# Reshaping a nanobody against dihydrodipicolinate reductase

An aspartate lies on a strand of dihydrodipicolinate reductase from Rhodobacterales, and the starting nanobody sets a glutamate beside it, like charge against like. All structures and binding effects described here are computed, and none has been measured.

Target sequence: MSDKLIWQRINNVGMFCEQITGKHLTSGGLEFVIYPDGRISGTADGQKFSGSWVWRDGFFCRKAELEGKDLGVDCEVIEISNDQMRYTRDKGMGDSAVVEIGKSVPG

Starting nanobody: QVQLVESGGGLVQAGGSLRLSCAASGFTIKYFEMAWYRQAPGKEREWVAAINPDGSSTKYADSVKGRFTISRDNAKNTVYLQMNSLKPEDTAVYYCYVNRFIDYWGQGTQVTVSA

Residues are numbered sequentially along each chain, without an antibody numbering scheme. Each variant is built on, and compared with, the best design so far, called the working design.

## The CDR3 tip and target D45

R100H/F101I makes predicted binding much weaker. In the starting binder, R100 forms a salt bridge with target D45 and a backbone hydrogen bond to target R89, while F101 rests against target A44, D45 and L66. Histidine is shorter than arginine and mostly neutral, and isoleucine has no ring. The variant cannot be placed reliably, and either swap could be responsible.

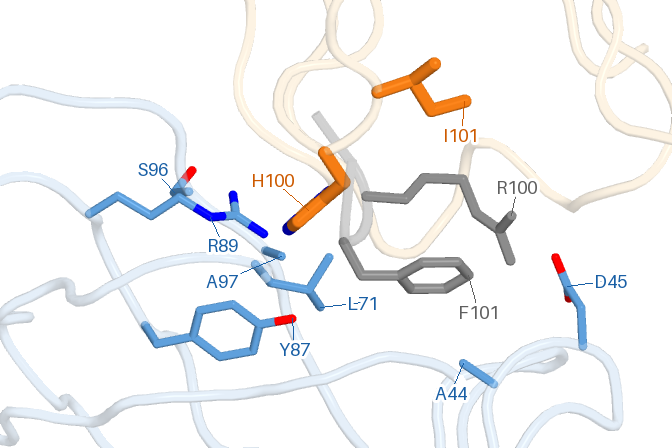
R100H/F101I overlaid on the earlier pose near target D45 and R89, with old side chains gray, new ones orange and target residues blue. Throughout, dashed lines are the polar contacts of just the one model drawn; a bond that most other predictions lack is treated as absent in the text.

R100N/F101V also ranks far lower. Asparagine cannot form the salt bridge, and valine offers less surface than phenylalanine. Both losses may matter, but no dependable pose emerges.

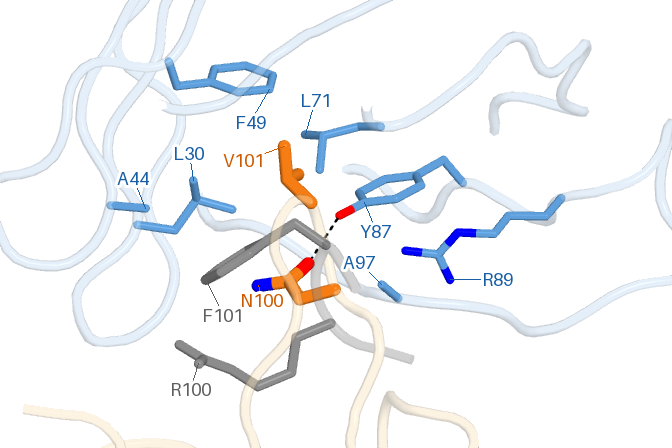
R100N/F101V with target A44, F49 and R89.

With F101K alone, predicted affinity decreases sharply. The binding geometry becomes uncertain even with R100 retained. Lysine might seem a good partner for target D45, but the neighboring A44 and L66 are nonpolar and probably suit a ring better than a flexible, charged chain.

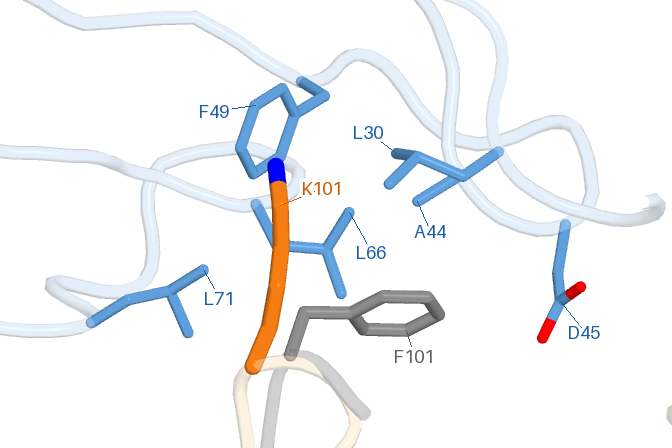
F101K overlaid on the earlier pose near target A44, D45 and L66.

## Along the target strand from G94 to V98

E33L, in CDR1, makes the modelled interaction much weaker. Binder E33 is the glutamate beside target D95. It nestles against D95 and S96 and hydrogen-bonds to both the backbone and side chain of S96. Leucine removes the charge conflict but also the side chain's ability to hydrogen-bond, and no reliable pose remains. The glutamate's fit seems to outweigh the repulsion.

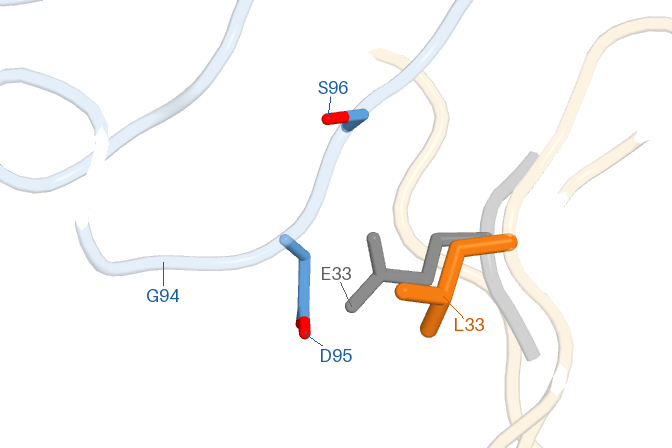
E33L beside target G94, D95 and S96.

P53H, in CDR2, ranks better and enters the working design. The binder's proline lies against target A97 and V98, whereas histidine keeps only V98. The contacts do not explain the gain, though replacing proline may let the loop settle differently.

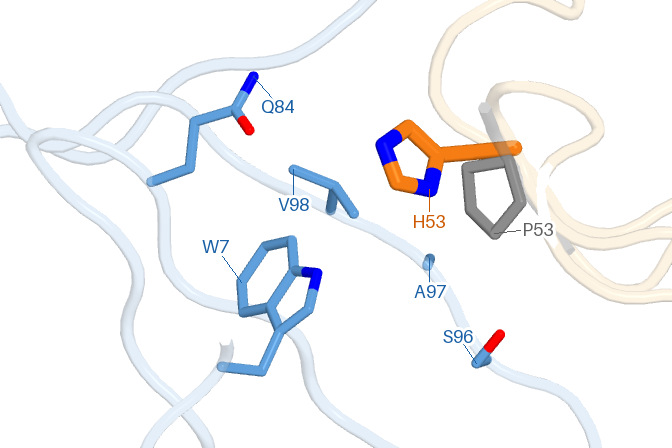
P53H near target A97 and V98.

## Around target R89 and D95

Predicted binding is far weaker with N99L, in CDR3. Binder N99 sits against target R89 and D95, and its backbone hydrogen-bonds to R89. Leucine is similar in size but nonpolar, probably a poor match for these charged neighbors. Its placement is unresolved.

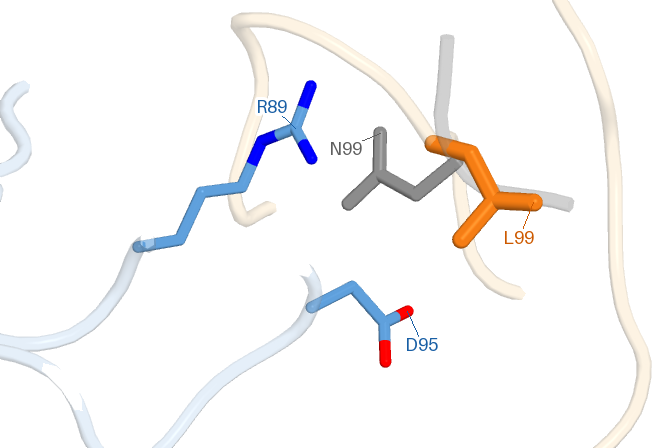
N99L with target R89 and D95.

The CDR1 pair Y31H/E33Y ranks much worse. In the working design, Y31 touches target S27, G28 and E100 and pairs its backbone with V98. Histidine shrinks that ring, while tyrosine at 33 puts a bulky one where glutamate bonds to target S96. With no trustworthy pose, the effects cannot be separated.

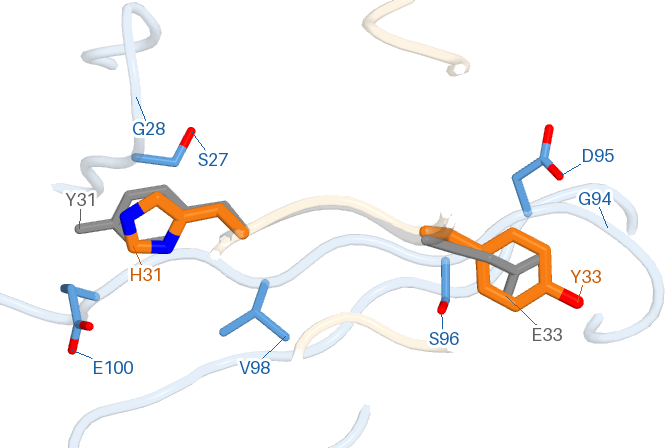
Y31H/E33Y overlaid on the earlier pose near target S27, S96, V98 and E100.

N99G brings a large decrease in predicted affinity, and the binder's position is again uncertain. Glycine could still make the backbone bond to target R89, but it has no side chain to meet R89 or D95 and may loosen CDR3. Together with N99L, this suggests that the position needs both some bulk and polarity.

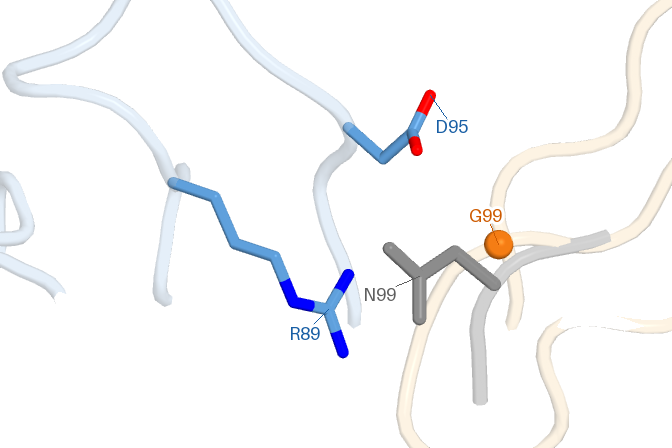
N99G overlaid on the earlier pose beside target R89 and D95.

The modelled interaction gets much weaker with Y97K, also in CDR3. Binder Y97 hydrogen-bonds to target D95, which lysine only grazes despite its opposite charge. Binder N99 also loses its packing against target R89, and F101 trades target D45 for L30. The rigid tyrosine probably both positions its hydroxyl and supports the loop.

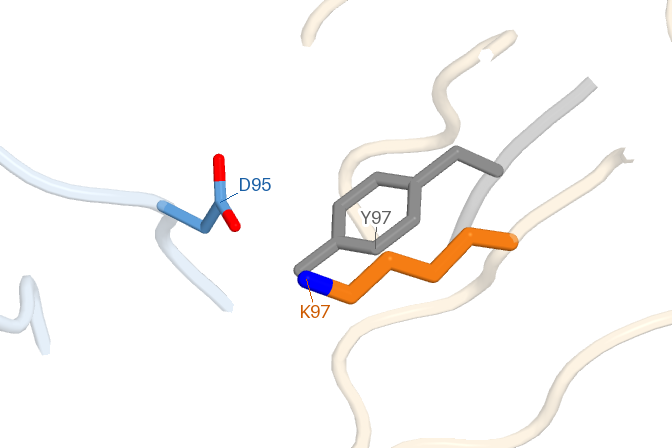
Y97K near target D95.

## The edges of the site and the D45 loop

N52S, in CDR2, increases predicted affinity and joins H53 in the working design. The binder's asparagine only brushes target R86 and S96, and serine makes no lasting contact. No new interaction accounts for the improvement, though a smaller side chain may ease crowding.

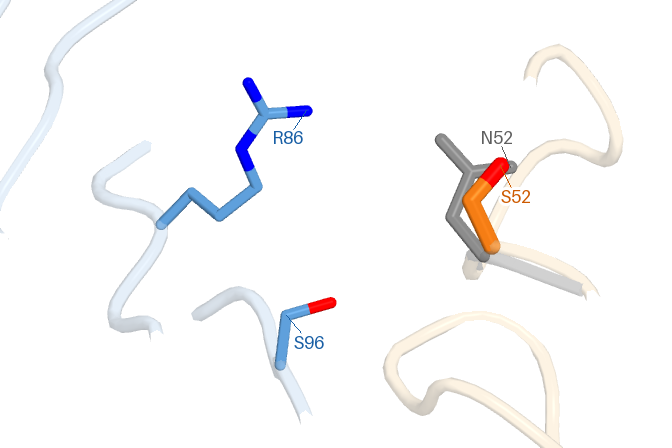
N52S near target R86 and S96.

F27D/F101Y ranks higher, and both swaps are carried forward. In CDR1, binder F27 has no persistent target contact, whereas D27 meets target G28 and hydrogen-bonds to the backbone of G29, although it comes near the like-charged D45. In CDR3, Y101 keeps the ring's contacts with target A44, D45 and L66 and adds a hydrogen bond to D45. Binder R100 loses a bond to the target G28 backbone. Either swap, or both, could supply the gain.

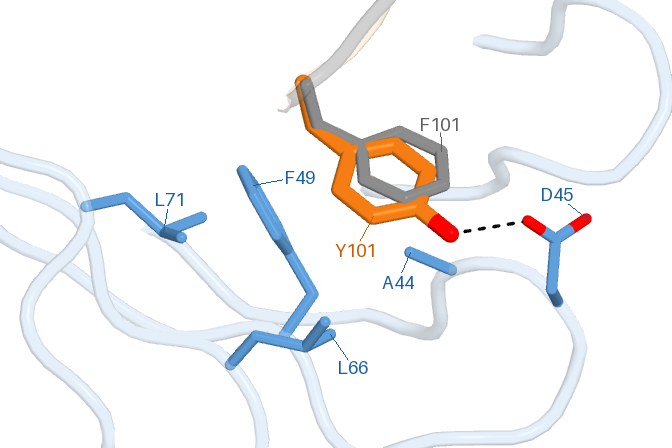
The F101Y swap beside target A44, D45 and L66.

## CDR1, between target G28 and S96

F32S leaves predicted binding about the same, so the working design keeps F32. Its ring lies against target A97, while serine only skims S96 and A97. Binder R100 shifts too, giving up its salt bridge with target D45 for hydrogen bonds to target S27. These may compensate, and neither the ring nor the salt bridge appears indispensable here.

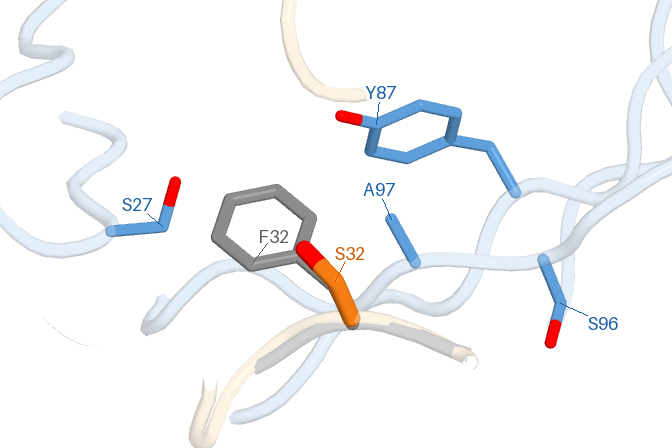
F32S near target S27, S96 and A97.

The binder swap D27S ranks about level, and D27 stays. Serine hydrogen-bonds to the backbone of target G28 instead of G29 and removes the like charge near D45. Binder Y31 and R100 gain contacts with target G28, and N99 bonds to target D95, without a net benefit. A negative charge at 27 therefore seems optional.

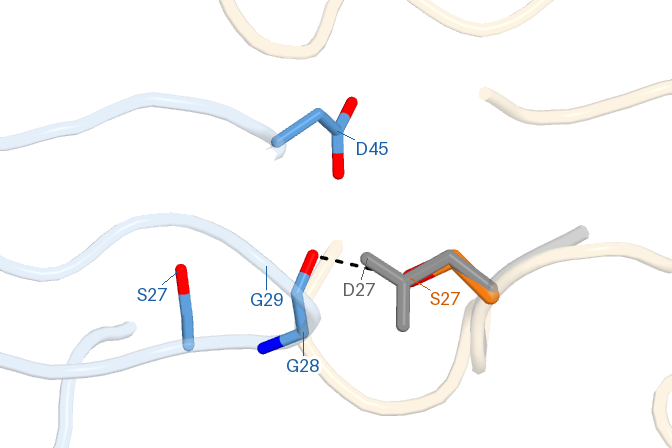
Binder D27S beside target G28, G29 and D45.

With E33S, predicted binding is much weaker. The binder's serine keeps the hydrogen bonds to the backbone of target S96, but loses the bond to its side chain and the snug fit against D95 and S96. As with leucine, removing the charge conflict is not enough. The position appears to need reach as well as polarity.

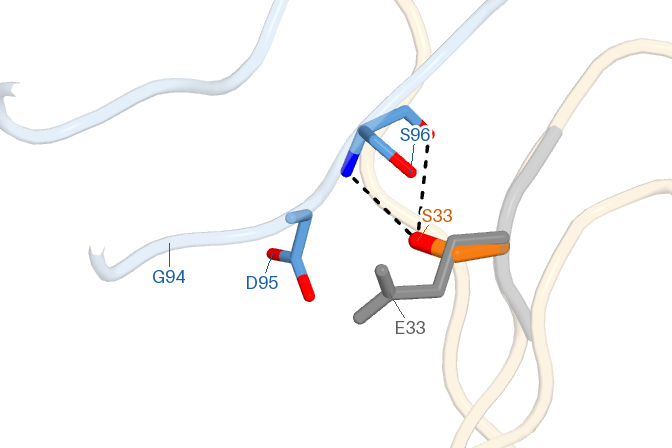
E33S beside target G94, D95 and S96.

Y31H/E33S ranks far lower as well, and yields no settled pose. It alters the binder ring that covers target S27, V98 and E100 while shortening the side chain at target S96. Since E33S is costly by itself, the effect of Y31H remains unknown.

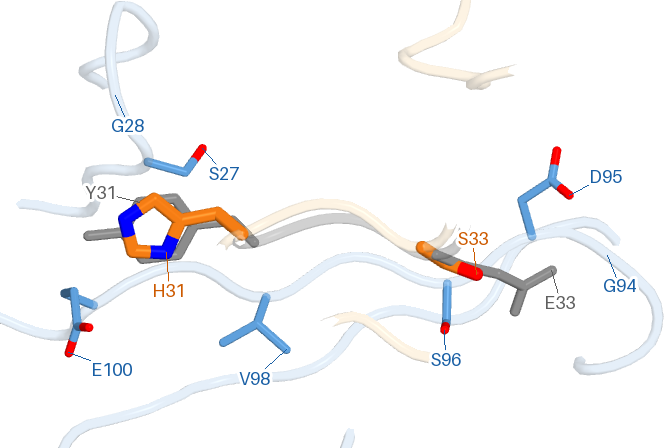
Y31H/E33S overlaid on the earlier pose near target S27, S96, V98 and E100.

D27V decreases predicted affinity. Valine keeps none of the binder aspartate's contacts with target G28 and G29. Binder E33 also loses a bond to the target S96 backbone and Y101 its packing against target D45, although N99 gains a bond to target D95. Aspartate and serine both bond to the glycine loop, while valine and phenylalanine stay clear of it, which suggests a preference for small polar side chains.

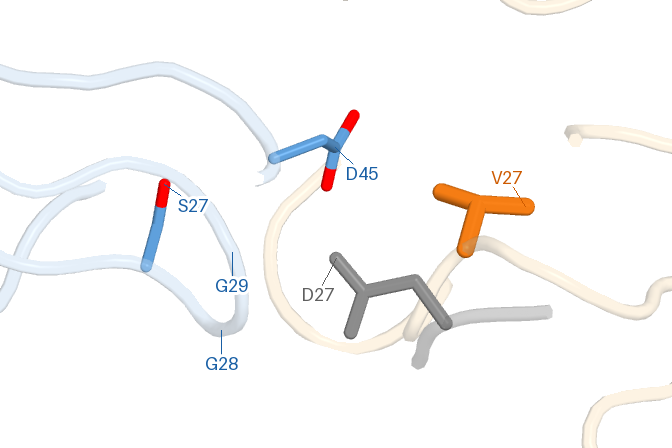
Binder D27V near target G28, G29 and D45.

## What this target wants from a binder

The best design carries F27D/N52S/P53H/F101Y. It ranks far higher than the start, and its interface is predicted with confidence.

Final nanobody: QVQLVESGGGLVQAGGSLRLSCAASGDTIKYFEMAWYRQAPGKEREWVAAISHDGSSTKYADSVKGRFTISRDNAKNTVYLQMNSLKPEDTAVYYCYVNRYIDYWGQGTQVTVSA

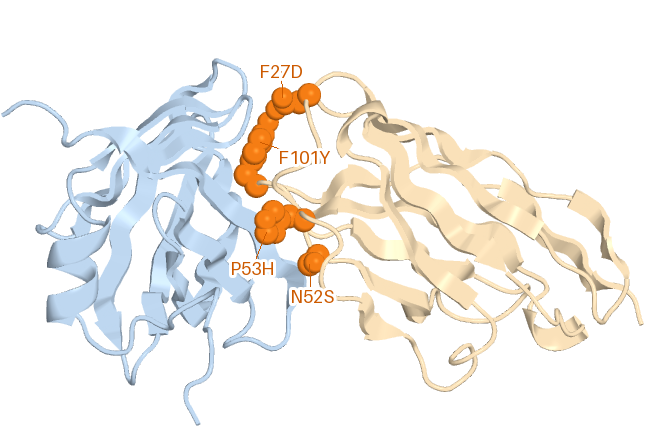
The final complex, with the target pale blue, the binder pale orange and the side chains that differ from the start as orange spheres.

The predictions favor a binder whose backbone pairs with target S96 and V98 through positions 33 and 31. They favor a long polar side chain at binder 33, where glutamate does best despite nearby target D95. In CDR3, they favor tyrosine at 97 to bond with target D95, asparagine at 99 against target R89, and an aromatic ring at 101 over target A44, D45 and L66. Binder Y31 and R100 also carry contacts, but neither is swapped alone, so their individual importance is uncertain.

At the binder's edges, the predictions favor aspartate or serine at 27, serine at 52 and histidine at 53, while 32 tolerates serine. They argue against valine at 27, leucine or serine at 33, and leucine or glycine at 99. They also disfavor lysine at 97 or 101, where a nearby target aspartate does not make a positive charge a good substitute for a well-placed ring.